The target is an HPt domain-containing protein from bacteria: MEAINNLRSLGDEGDDTFLREIITIYLEDTPLRIADLKKSFHDGDKALFTRSAHTIKGSSANVGSSRVRSIAEQIEQRSKVEPIAGLADLIKELDQAYAEASKRLASYQV

The starting binder is a nanobody (VHH): QVQLVESGGGLVQPGRSLRLSCAASGYDYDIKYAAWYRQAPGKQRELVASIARGDLTKYADSVKGRFTISRDNGKNTVYLQMNSLKPEDTAVYYCNVALGAYWGQGTQVTVSS

The two are predicted to dock like this:
């Protein structure tokens, strides 16, 4: 991943400790933001919904989870211009994309 | 909504110190990752310092030994202590949290003899 390699290039040669911590934070926090997205969807809380999507988009870009970032961006943009009740299928796609990304990123947590 | 407000910048003479603060409002979570970036006129934004869990820190070579990043999650605030300031440190300083999701508007630091 280009983003992973960029993060790795900022550390000392052969020392991935900082990279692993960034990935650990992403893998811990992103399920919580997806849970916030789902709760706000059910509650009709547009502000929390849009904010949760924005957070997922930004953090996913930083760790190179491109599909998660792209779906989160679609969720965020559509939530600003249409009712969030119509976005259930994108939330399901986000879940699937995150599951795939988390499996790839888990190899860096060693 | 989430807002990051930087403060503490200003005009100082070389060799002096400044302490920057970045207050996060509307951010309902612990700050697990934060960073300070800077951008001088005509240059790309560059990482200055970052802090992660366990107080794991990383600094640009140009500021090592002079700058210290810290955070206070009780106040939702990130700090950058800048000692022994040099004219080369002149830039707009930006804070960032949530792995790049939120950025402040920046605070100007000018170091002039």
């Amino acid at each position: 991943m280009e983003a992973i390699n960029n993060l790795r290039s900022l550390g000392d040669e052969g020392d991935d400790t900082f990279l692993r911590e960034i990935i650990t934070i992403y893998l811990e926090d992103t399920p919580l933001r997806i849970a916030d997205l789902k709760k706000s969807f059910h509650d009709g809380d547009k502000a929390l919904f849009t904010r949760s999507a924005h957070t997922i988009k930004g953090s996913s870009a930083n760790v190179g989870s491109s599909r998660v970032r792209s779906i989160a961006e679609q969720i965020e943009q559509r939530s600003k211009v249409e009712p969030i009740a119509g976005l259930a299928d994108l939330i399901k796609e986000l879940d699937q994309a995150y599951a795939e990304a988390s499996k790839r990123l888990a190899s860096y947590q060693v | 909504q989430v807002q990051l407000v930087e403060s503490g910048g200003g005009l100082v003479q070389p060799g002096r110190s400044l302490r920057l603060s970045c207050a996060a409002s509307g951010y309902d979570y612990d700050i697990k990752y934060a960073a300070w970036y800077r951008q001088a006129p005509g240059k790309q934004r560059e990482l200055v310092a970052s802090i992660a869990r366990g107080d794991l820190t990383k600094y640009a070579d140009s500021v090592k030994g002079r700058f210290t990043i810290s955070r206070d999650n009780g106040k939702n605030t990130v700090y950058l202590q800048m000692n022994s300031l040099k004219p080369e440190d002149t830039a707009v300083y930006y804070c960032n949290v949530a792995l790049g999701a939120y950025w402040g508007q920046g605070t100007q630091v000018t170091v002039s003899s």

Residues are numbered sequentially along each chain, without antibody numbering conventions. Every structure and binding effect here is inferred by computation, and none is observed.

The site is mostly helical. Target Phe18, Ile22 and Ile25 form a hydrophobic patch bordered by acidic Glu21, Glu28 and Asp29, and the binder's CDR1 and CDR2 cover this region. CDR3 reaches from target Ile22 and Tyr26 to the stretch between Arg51 and Asn62. Each mutant is built on and compared with the reference, the best design so far.

## Mutant 1

Q: Give me a call on D28N+A52D+Y102F: keep, cut, or indifferent?

A: Cut; predicted binding worsens. In the reference, binder Asp28 grazes target Arg51, binder Ala52 sits near target Phe18 and Glu21, and binder Tyr102 hydrogen-bonds to target Thr55. The mutant has no reliable pose. Losing a charge, putting an acid near Glu21 and removing a hydroxyl could each contribute.

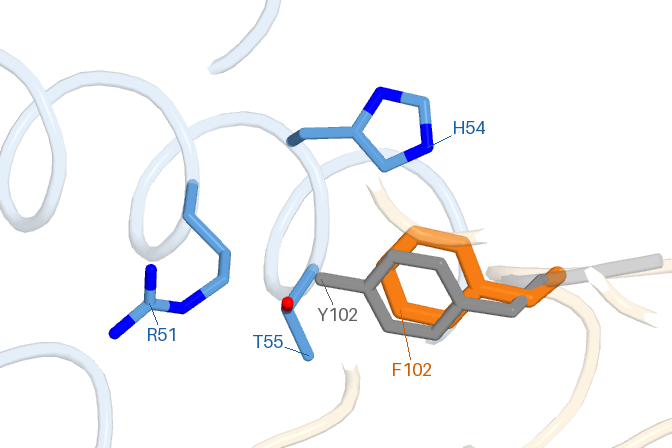
Y102F near target Arg51, His54 and Thr55, with the old side chain gray, the new one orange and target residues blue. These views use one predicted model apiece and draw its polar contacts as dashes; the text counts only contacts that most of the models share.

## Mutant 2

Q: Does K58N sacrifice binding strength?

A: No, predicted strength is about the same. In CDR2, Lys58 hydrogen-bonds to the backbone of target Leu10 and rests against Leu10, Gly11 and Phe18. Asn58 retains all but the Gly11 contact, so the positive charge seems dispensable. The reference keeps Lys58.

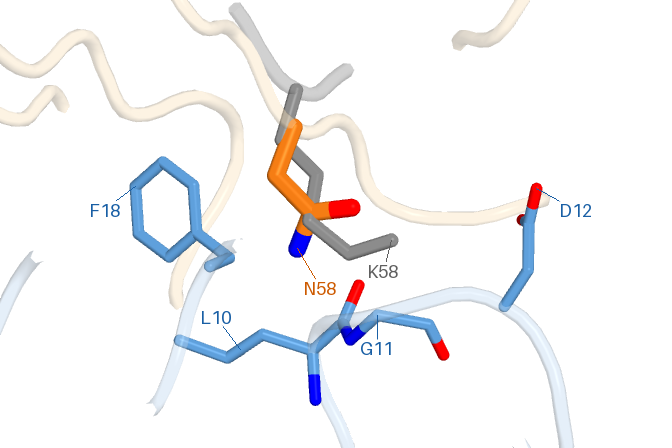
K58N with target Leu10, Gly11, Asp12 and Phe18.

## Mutant 3

Q: Does K32H+Y102N make this binder a better binder?

A: No, it is predicted to be a worse one. Binder Lys32, in CDR1, forms a salt bridge with target Asp29, while binder Tyr102 lies against target His54. Histidine is mostly neutral and asparagine has no ring, so both interactions may suffer. The mutant cannot be placed with confidence, and the two effects cannot be separated.

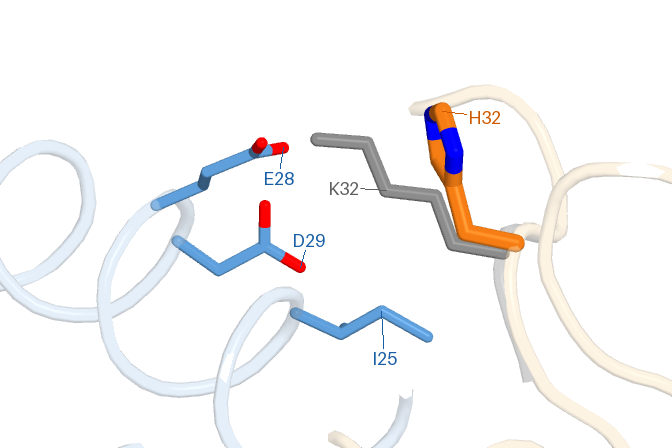
K32H laid onto the reference pose, near target Ile25, Glu28 and Asp29.

## Mutant 4

Q: Is binding to the target worse or better with Y102Q?

A: Far worse, by prediction. This lone CDR3 substitution leaves the binding pose uncertain. Glutamine can form hydrogen bonds, but it lacks the flat ring that tyrosine sets against target His54. Polarity alone appears insufficient here.

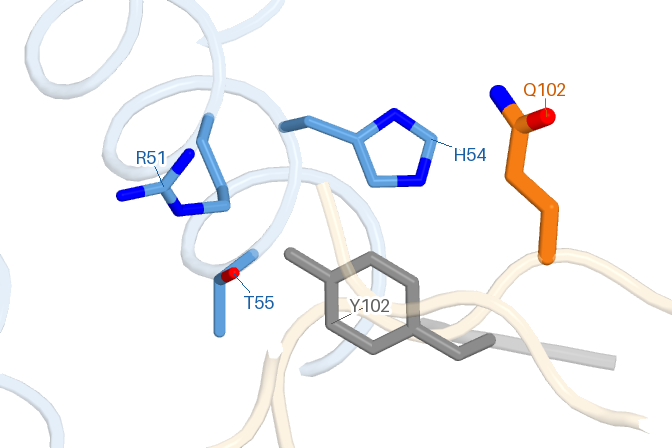
Y102Q laid onto the reference pose, near target Arg51, His54 and Thr55.

## Mutant 5

Q: What is the call on D30E: keep, cut, or indifferent?

A: Keep; computed binding improves. The substitution lengthens an acidic CDR1 side chain by one carbon. Neither Asp30 nor Glu30 touches the target consistently, so contacts do not explain the gain. Glu30 enters the reference.

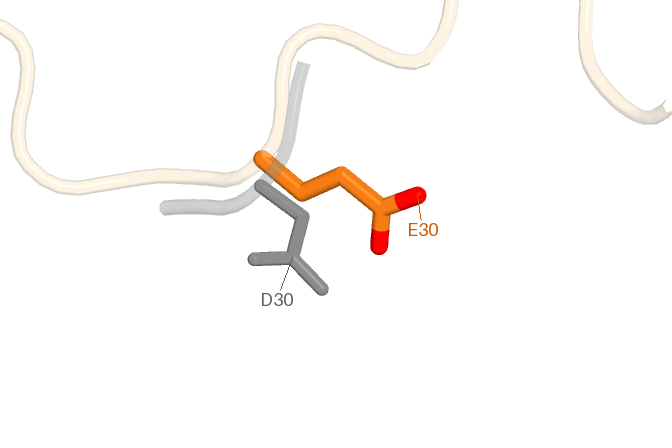
D30E, with no target residue close enough to be drawn.

## Mutant 6

Q: Does K32H sacrifice binding strength?

A: Yes, predicted strength falls. In the current reference, binder Lys32 forms salt bridges with both target Glu28 and Asp29. His32 still touches Ile25 and hydrogen-bonds to Asp29, but both salt bridges disappear. This acidic edge probably suits a long, positively charged side chain.

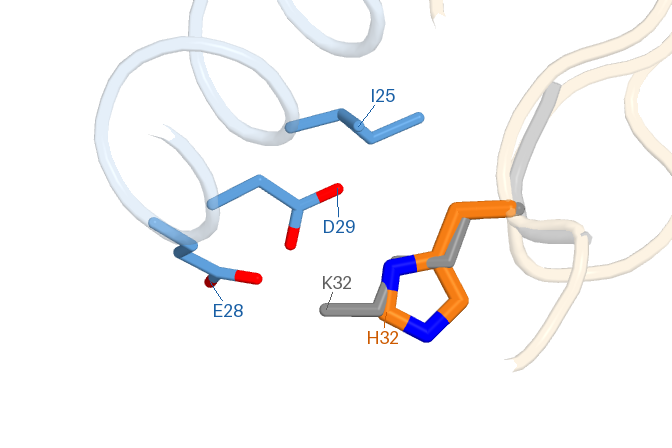
K32H with target Ile25, Glu28 and Asp29.

## Mutant 7

Q: Does Y29S make this a better binder?

A: No, it is modelled as much the same. Binder Tyr29, in CDR1, leans on target Arg33 and hydrogen-bonds to Asp36. Ser29 holds neither contact, and binder Ala101 also slips off target Gly58. The tyrosine's contacts apparently add little overall, though it stays in the reference.

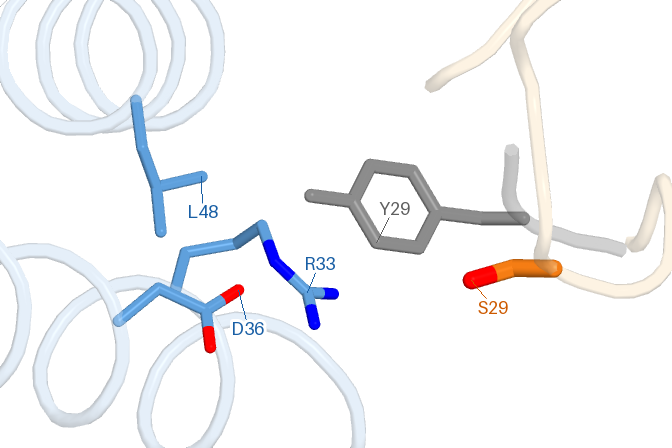
Y29S with target Arg33, Asp36 and Leu48.

## Mutant 8

Q: Is binding worse or better with Y29S+Y33H+L99F?

A: Worse, in the prediction. Ser29 again makes no lasting contact. Binder His33 keeps target Ile22 but loses the Phe18 contact that Tyr33 has. In CDR3, Phe99 touches target Ile25 in place of Tyr26, retaining the backbone hydrogen bond to Asn62. Packing also lapses between binder Lys32 and target Asp29, and between binder Ala101 and target Gly58. Since Y29S alone is neutral, suspicion falls on the other two or the combination.

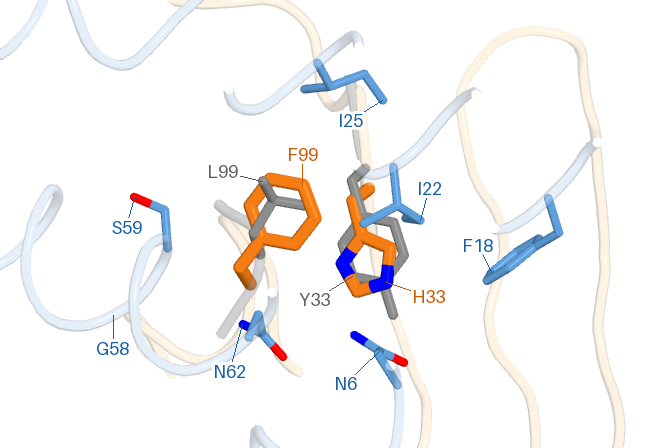
L99F and Y33H with target residues including Phe18, Ile22, Ile25, Ser59 and Asn62.

## Mutant 9

Q: Give me a call on L99I+Y102W: keep, cut, or indifferent?

A: Keep; predicted binding improves greatly. Like the leucine, binder Ile99 nestles against target Ile22, Tyr26 and Ser59. It stops packing against Asn62 but keeps the backbone hydrogen bond. Binder Trp102 preserves the His54 contact and Thr55 hydrogen bond, and its larger ring also reaches target Arg51. Elsewhere, binder Lys58 gains a salt bridge with target Asp12. The wider aromatic surface is a plausible cause, although neither substitution is isolated. Both join the reference.

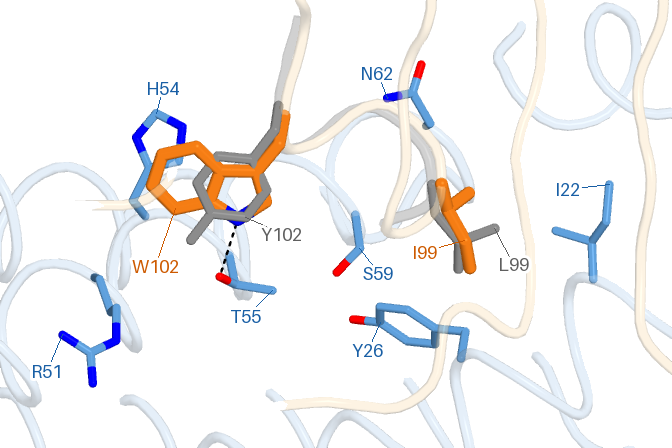
L99I and Y102W with target Ile22, Tyr26, Arg51, His54, Thr55, Ser59 and Asn62.

## Mutant 10

Q: Does W102R sacrifice binding strength?

A: Yes, the predicted loss is large, and no dependable pose emerges. Arginine removes the ring that covers target Arg51 and His54 and would bring a positive charge close to Arg51. As with glutamine, a flexible polar chain seems a poor replacement for an aromatic one.

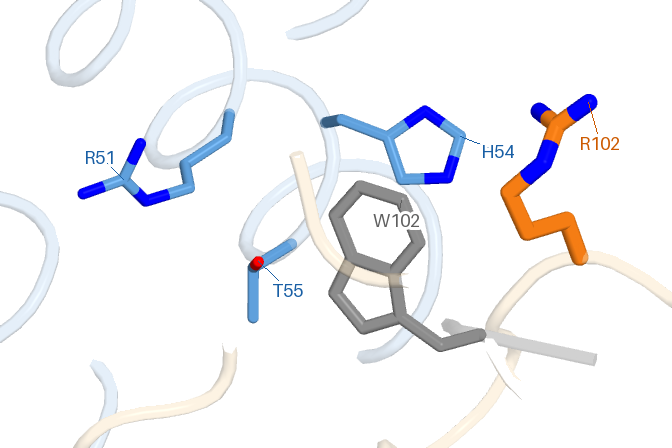
W102R laid onto the reference pose, near target Arg51, His54 and Thr55.

## Mutant 11

Q: Does Y29L+W102Y make this binder a better binder?

A: No, a far worse one is predicted. Binder Leu29 gives up target Arg33 and Asp36. Tyr102 holds target Thr55 but loses Arg51 and His54, and a new contact between binder Ile99 and target Ile25 does not compensate. Because Y29S loses the same CDR1 contacts harmlessly, removing the tryptophan is the likelier cause, though leucine may carry its own cost.

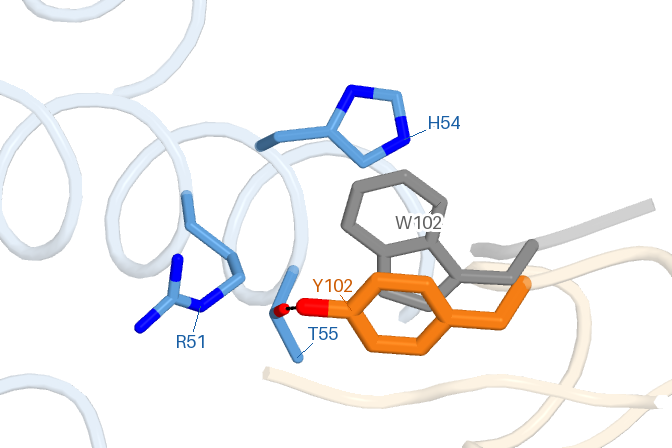
W102Y with target Arg51, His54 and Thr55.

## Mutant 12

Q: Is binding to the target worse or better with Y29R+W102Q?

A: Far worse, as computed, and the mutant's placement is unresolved. Binder Arg29 could pair with target Asp36, but it could also be repelled by Arg33. Gln102 removes the ring from target Arg51 and His54. Glutamine there is already damaging by itself, so this says little about Arg29.

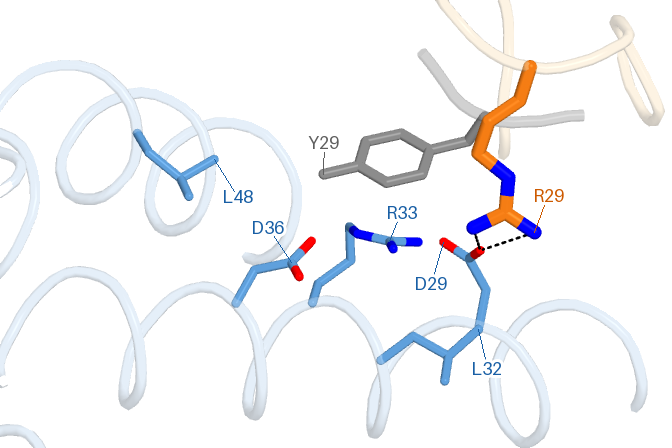
Y29R with target Asp29, Leu32, Arg33, Asp36 and Leu48.

## Mutant 13

Q: Your call on I51L+R53L+L56E: keep, cut, or indifferent?

A: Cut; modelled binding worsens. All three lie in CDR2. Residue 51 only brushes target Phe18 either way. Leu53 trades the arginine's salt bridges with target Glu21 and Glu28 for a backbone hydrogen bond to Glu21 and added packing against Thr24. Glu56 loses the leucine's contact with target Thr17 and puts a negative charge beside Glu21. That repulsion is a reasonable suspect, but it is not tested alone.

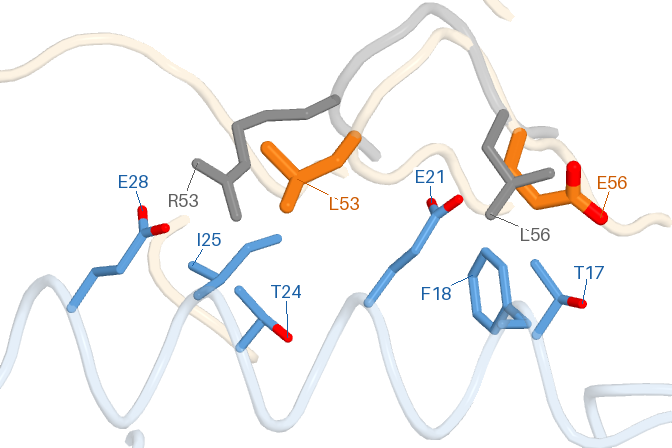
R53L and L56E with target Thr17, Phe18, Glu21, Thr24, Ile25 and Glu28.

## Mutant 14

Q: Does A52R sacrifice binding strength?

A: Yes, predicted strength drops sharply. Binder Ala52 sits against target Phe18, and Arg52 adds a salt bridge with Glu21. Around it, however, binder Ser50 loses Phe18, Arg53 stops packing against Glu21 and Leu56 loses Thr17. The long side chain probably crowds CDR2 away from the helix, costing more than the salt bridge returns.

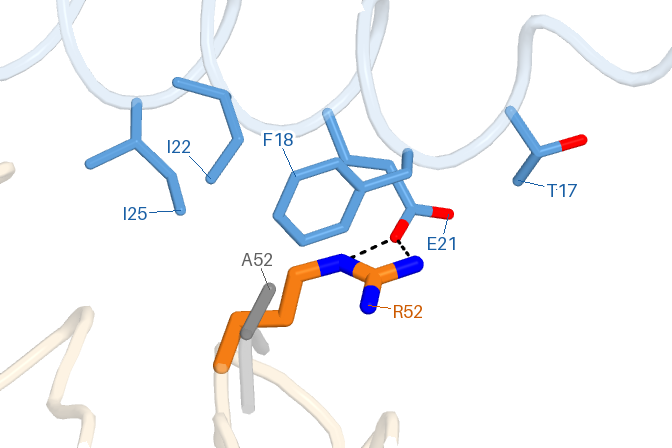
A52R with target Thr17, Phe18, Glu21, Ile22 and Ile25.

## Mutant 15

Q: Does Y29L+L56P make this a better binder?

A: No, it is expected to be far worse, and its docking is too uncertain to read. In the reference, binder Tyr29 meets target Arg33 and Asp36, and binder Leu56 covers target Thr17, Phe18 and Glu21. Proline would shrink that cover and might distort CDR2. Leu29 appears only in poorly performing pairs, so it may share the blame.

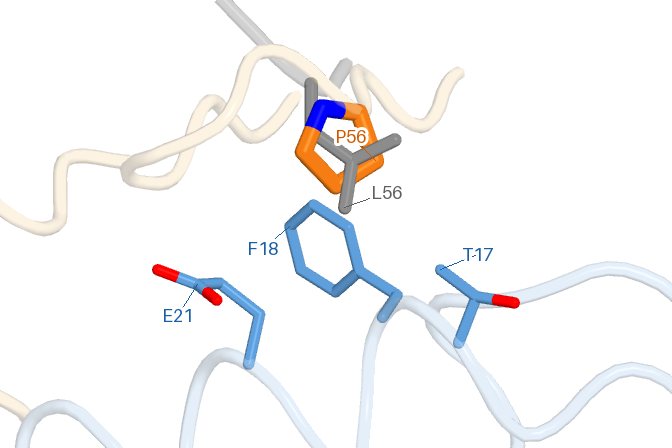
L56P laid onto the reference pose, near target Thr17, Phe18 and Glu21.

## Mutant 16

Q: Is binding worse or better with Y33S?

A: Better, by prediction. In CDR1, Tyr33 presses against target Phe18 and Ile22, whereas Ser33 only skims Ile22 and Ile25. The contacts alone do not account for the gain. Perhaps a ring is too bulky here, which would also fit the His33 mutant. Ser33 is carried into the reference.

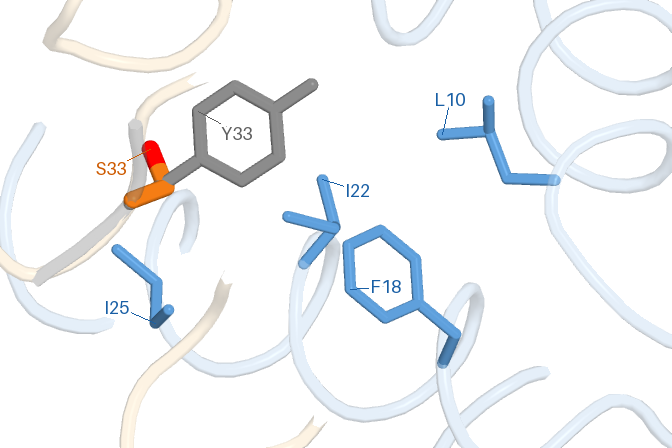
Y33S with target Leu10, Phe18, Ile22 and Ile25.

## Mutant 17

Q: Give me a call on A52V: keep, cut, or indifferent?

A: Indifferent; predicted binding is about flat. Binder Val52 retains the alanine's contact with target Phe18 and adds Glu21 and Ile22, without evident benefit. With Ser33 in place, there seems to be room for a modest hydrophobic side chain. The reference retains Ala52.

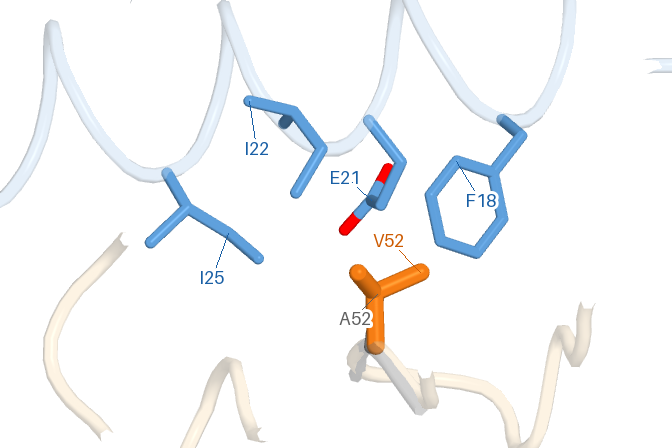
A52V with target Phe18, Glu21, Ile22 and Ile25.

## Mutant 18

Q: Does Y29W+S50T+R53S sacrifice binding strength?

A: No, predicted strength improves. Binder Trp29 keeps the tyrosine's contacts with target Arg33 and Asp36 and extends to Arg51, which binder Val2 now touches too. Thr50, like the serine, rests on target Phe18. Ser53 gives up the salt bridges with target Glu21 and Glu28, but hydrogen-bonds to Glu21 and still touches Ile25. Those salt bridges are evidently not essential. The credit cannot be divided, and all three substitutions are kept.

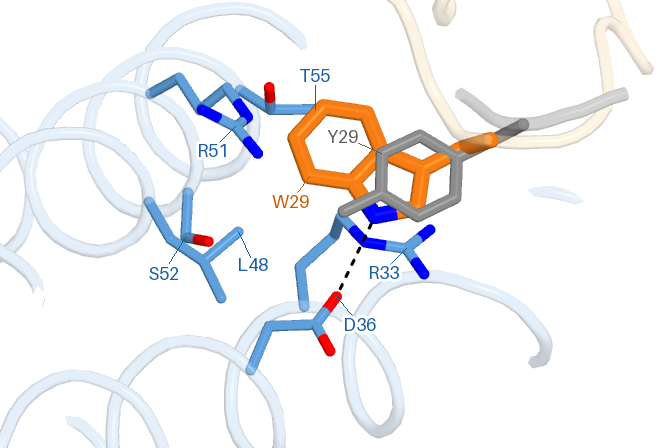
Y29W with target Arg33, Asp36, Leu48, Arg51, Ser52 and Thr55.

## What the target wants

The best design overall is mutant 18, which carries Y29W+D30E+Y33S+S50T+R53S+L99I+Y102W. It has a confidently modelled interface and is predicted to bind far better than the start.

Its sequence is: QVQLVESGGGLVQPGRSLRLSCAASGYDWEIKSAAWYRQAPGKQRELVATIASGDLTKYADSVKGRFTISRDNGKNTVYLQMNSLKPEDTAVYYCNVAIGAWWGQGTQVTVSS

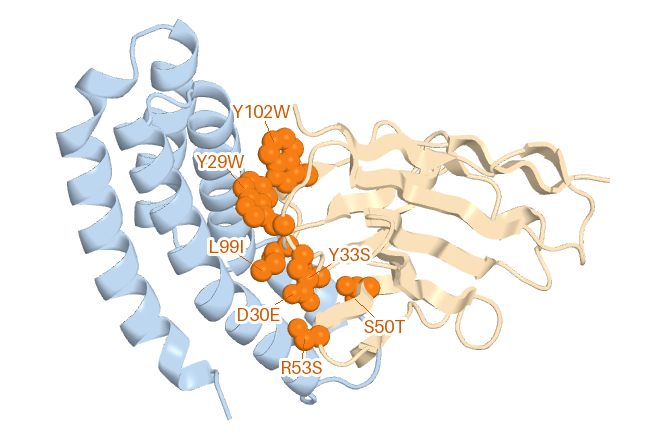
The whole final complex, with the target pale blue, the binder pale orange and side chains that differ from the start as orange spheres.

The predictions most clearly favor a large aromatic at binder position 102, ideally tryptophan, lying against target Arg51 and His54 and hydrogen-bonding to Thr55. Nearby, binder Ile99 supplies an aliphatic side chain for target Ile22 and Tyr26, and the backbones of binder residues 99 and 101 bond to target Asn62 and His54. In CDR1, the predictions favor Lys32 opposite target Glu28 and Asp29. Binder Trp29 and Asp28 also engage target Arg51, although position 29 tolerates serine. Binder Glu30 helps for reasons the contacts do not reveal.

Around target Phe18, the favored side chains are mostly compact: serine at binder position 33, threonine at 50, alanine or valine at 52 and serine at 53, with leucine at 56 providing hydrophobic cover. Threonine and serine at 50 and 53 are supported only as part of a group.

The predictions advise against glutamine or arginine at binder position 102, histidine at 32 and arginine at 52. Glutamate or proline at 56 and aspartate at 52 look unfavorable too, though each appears only alongside other substitutions.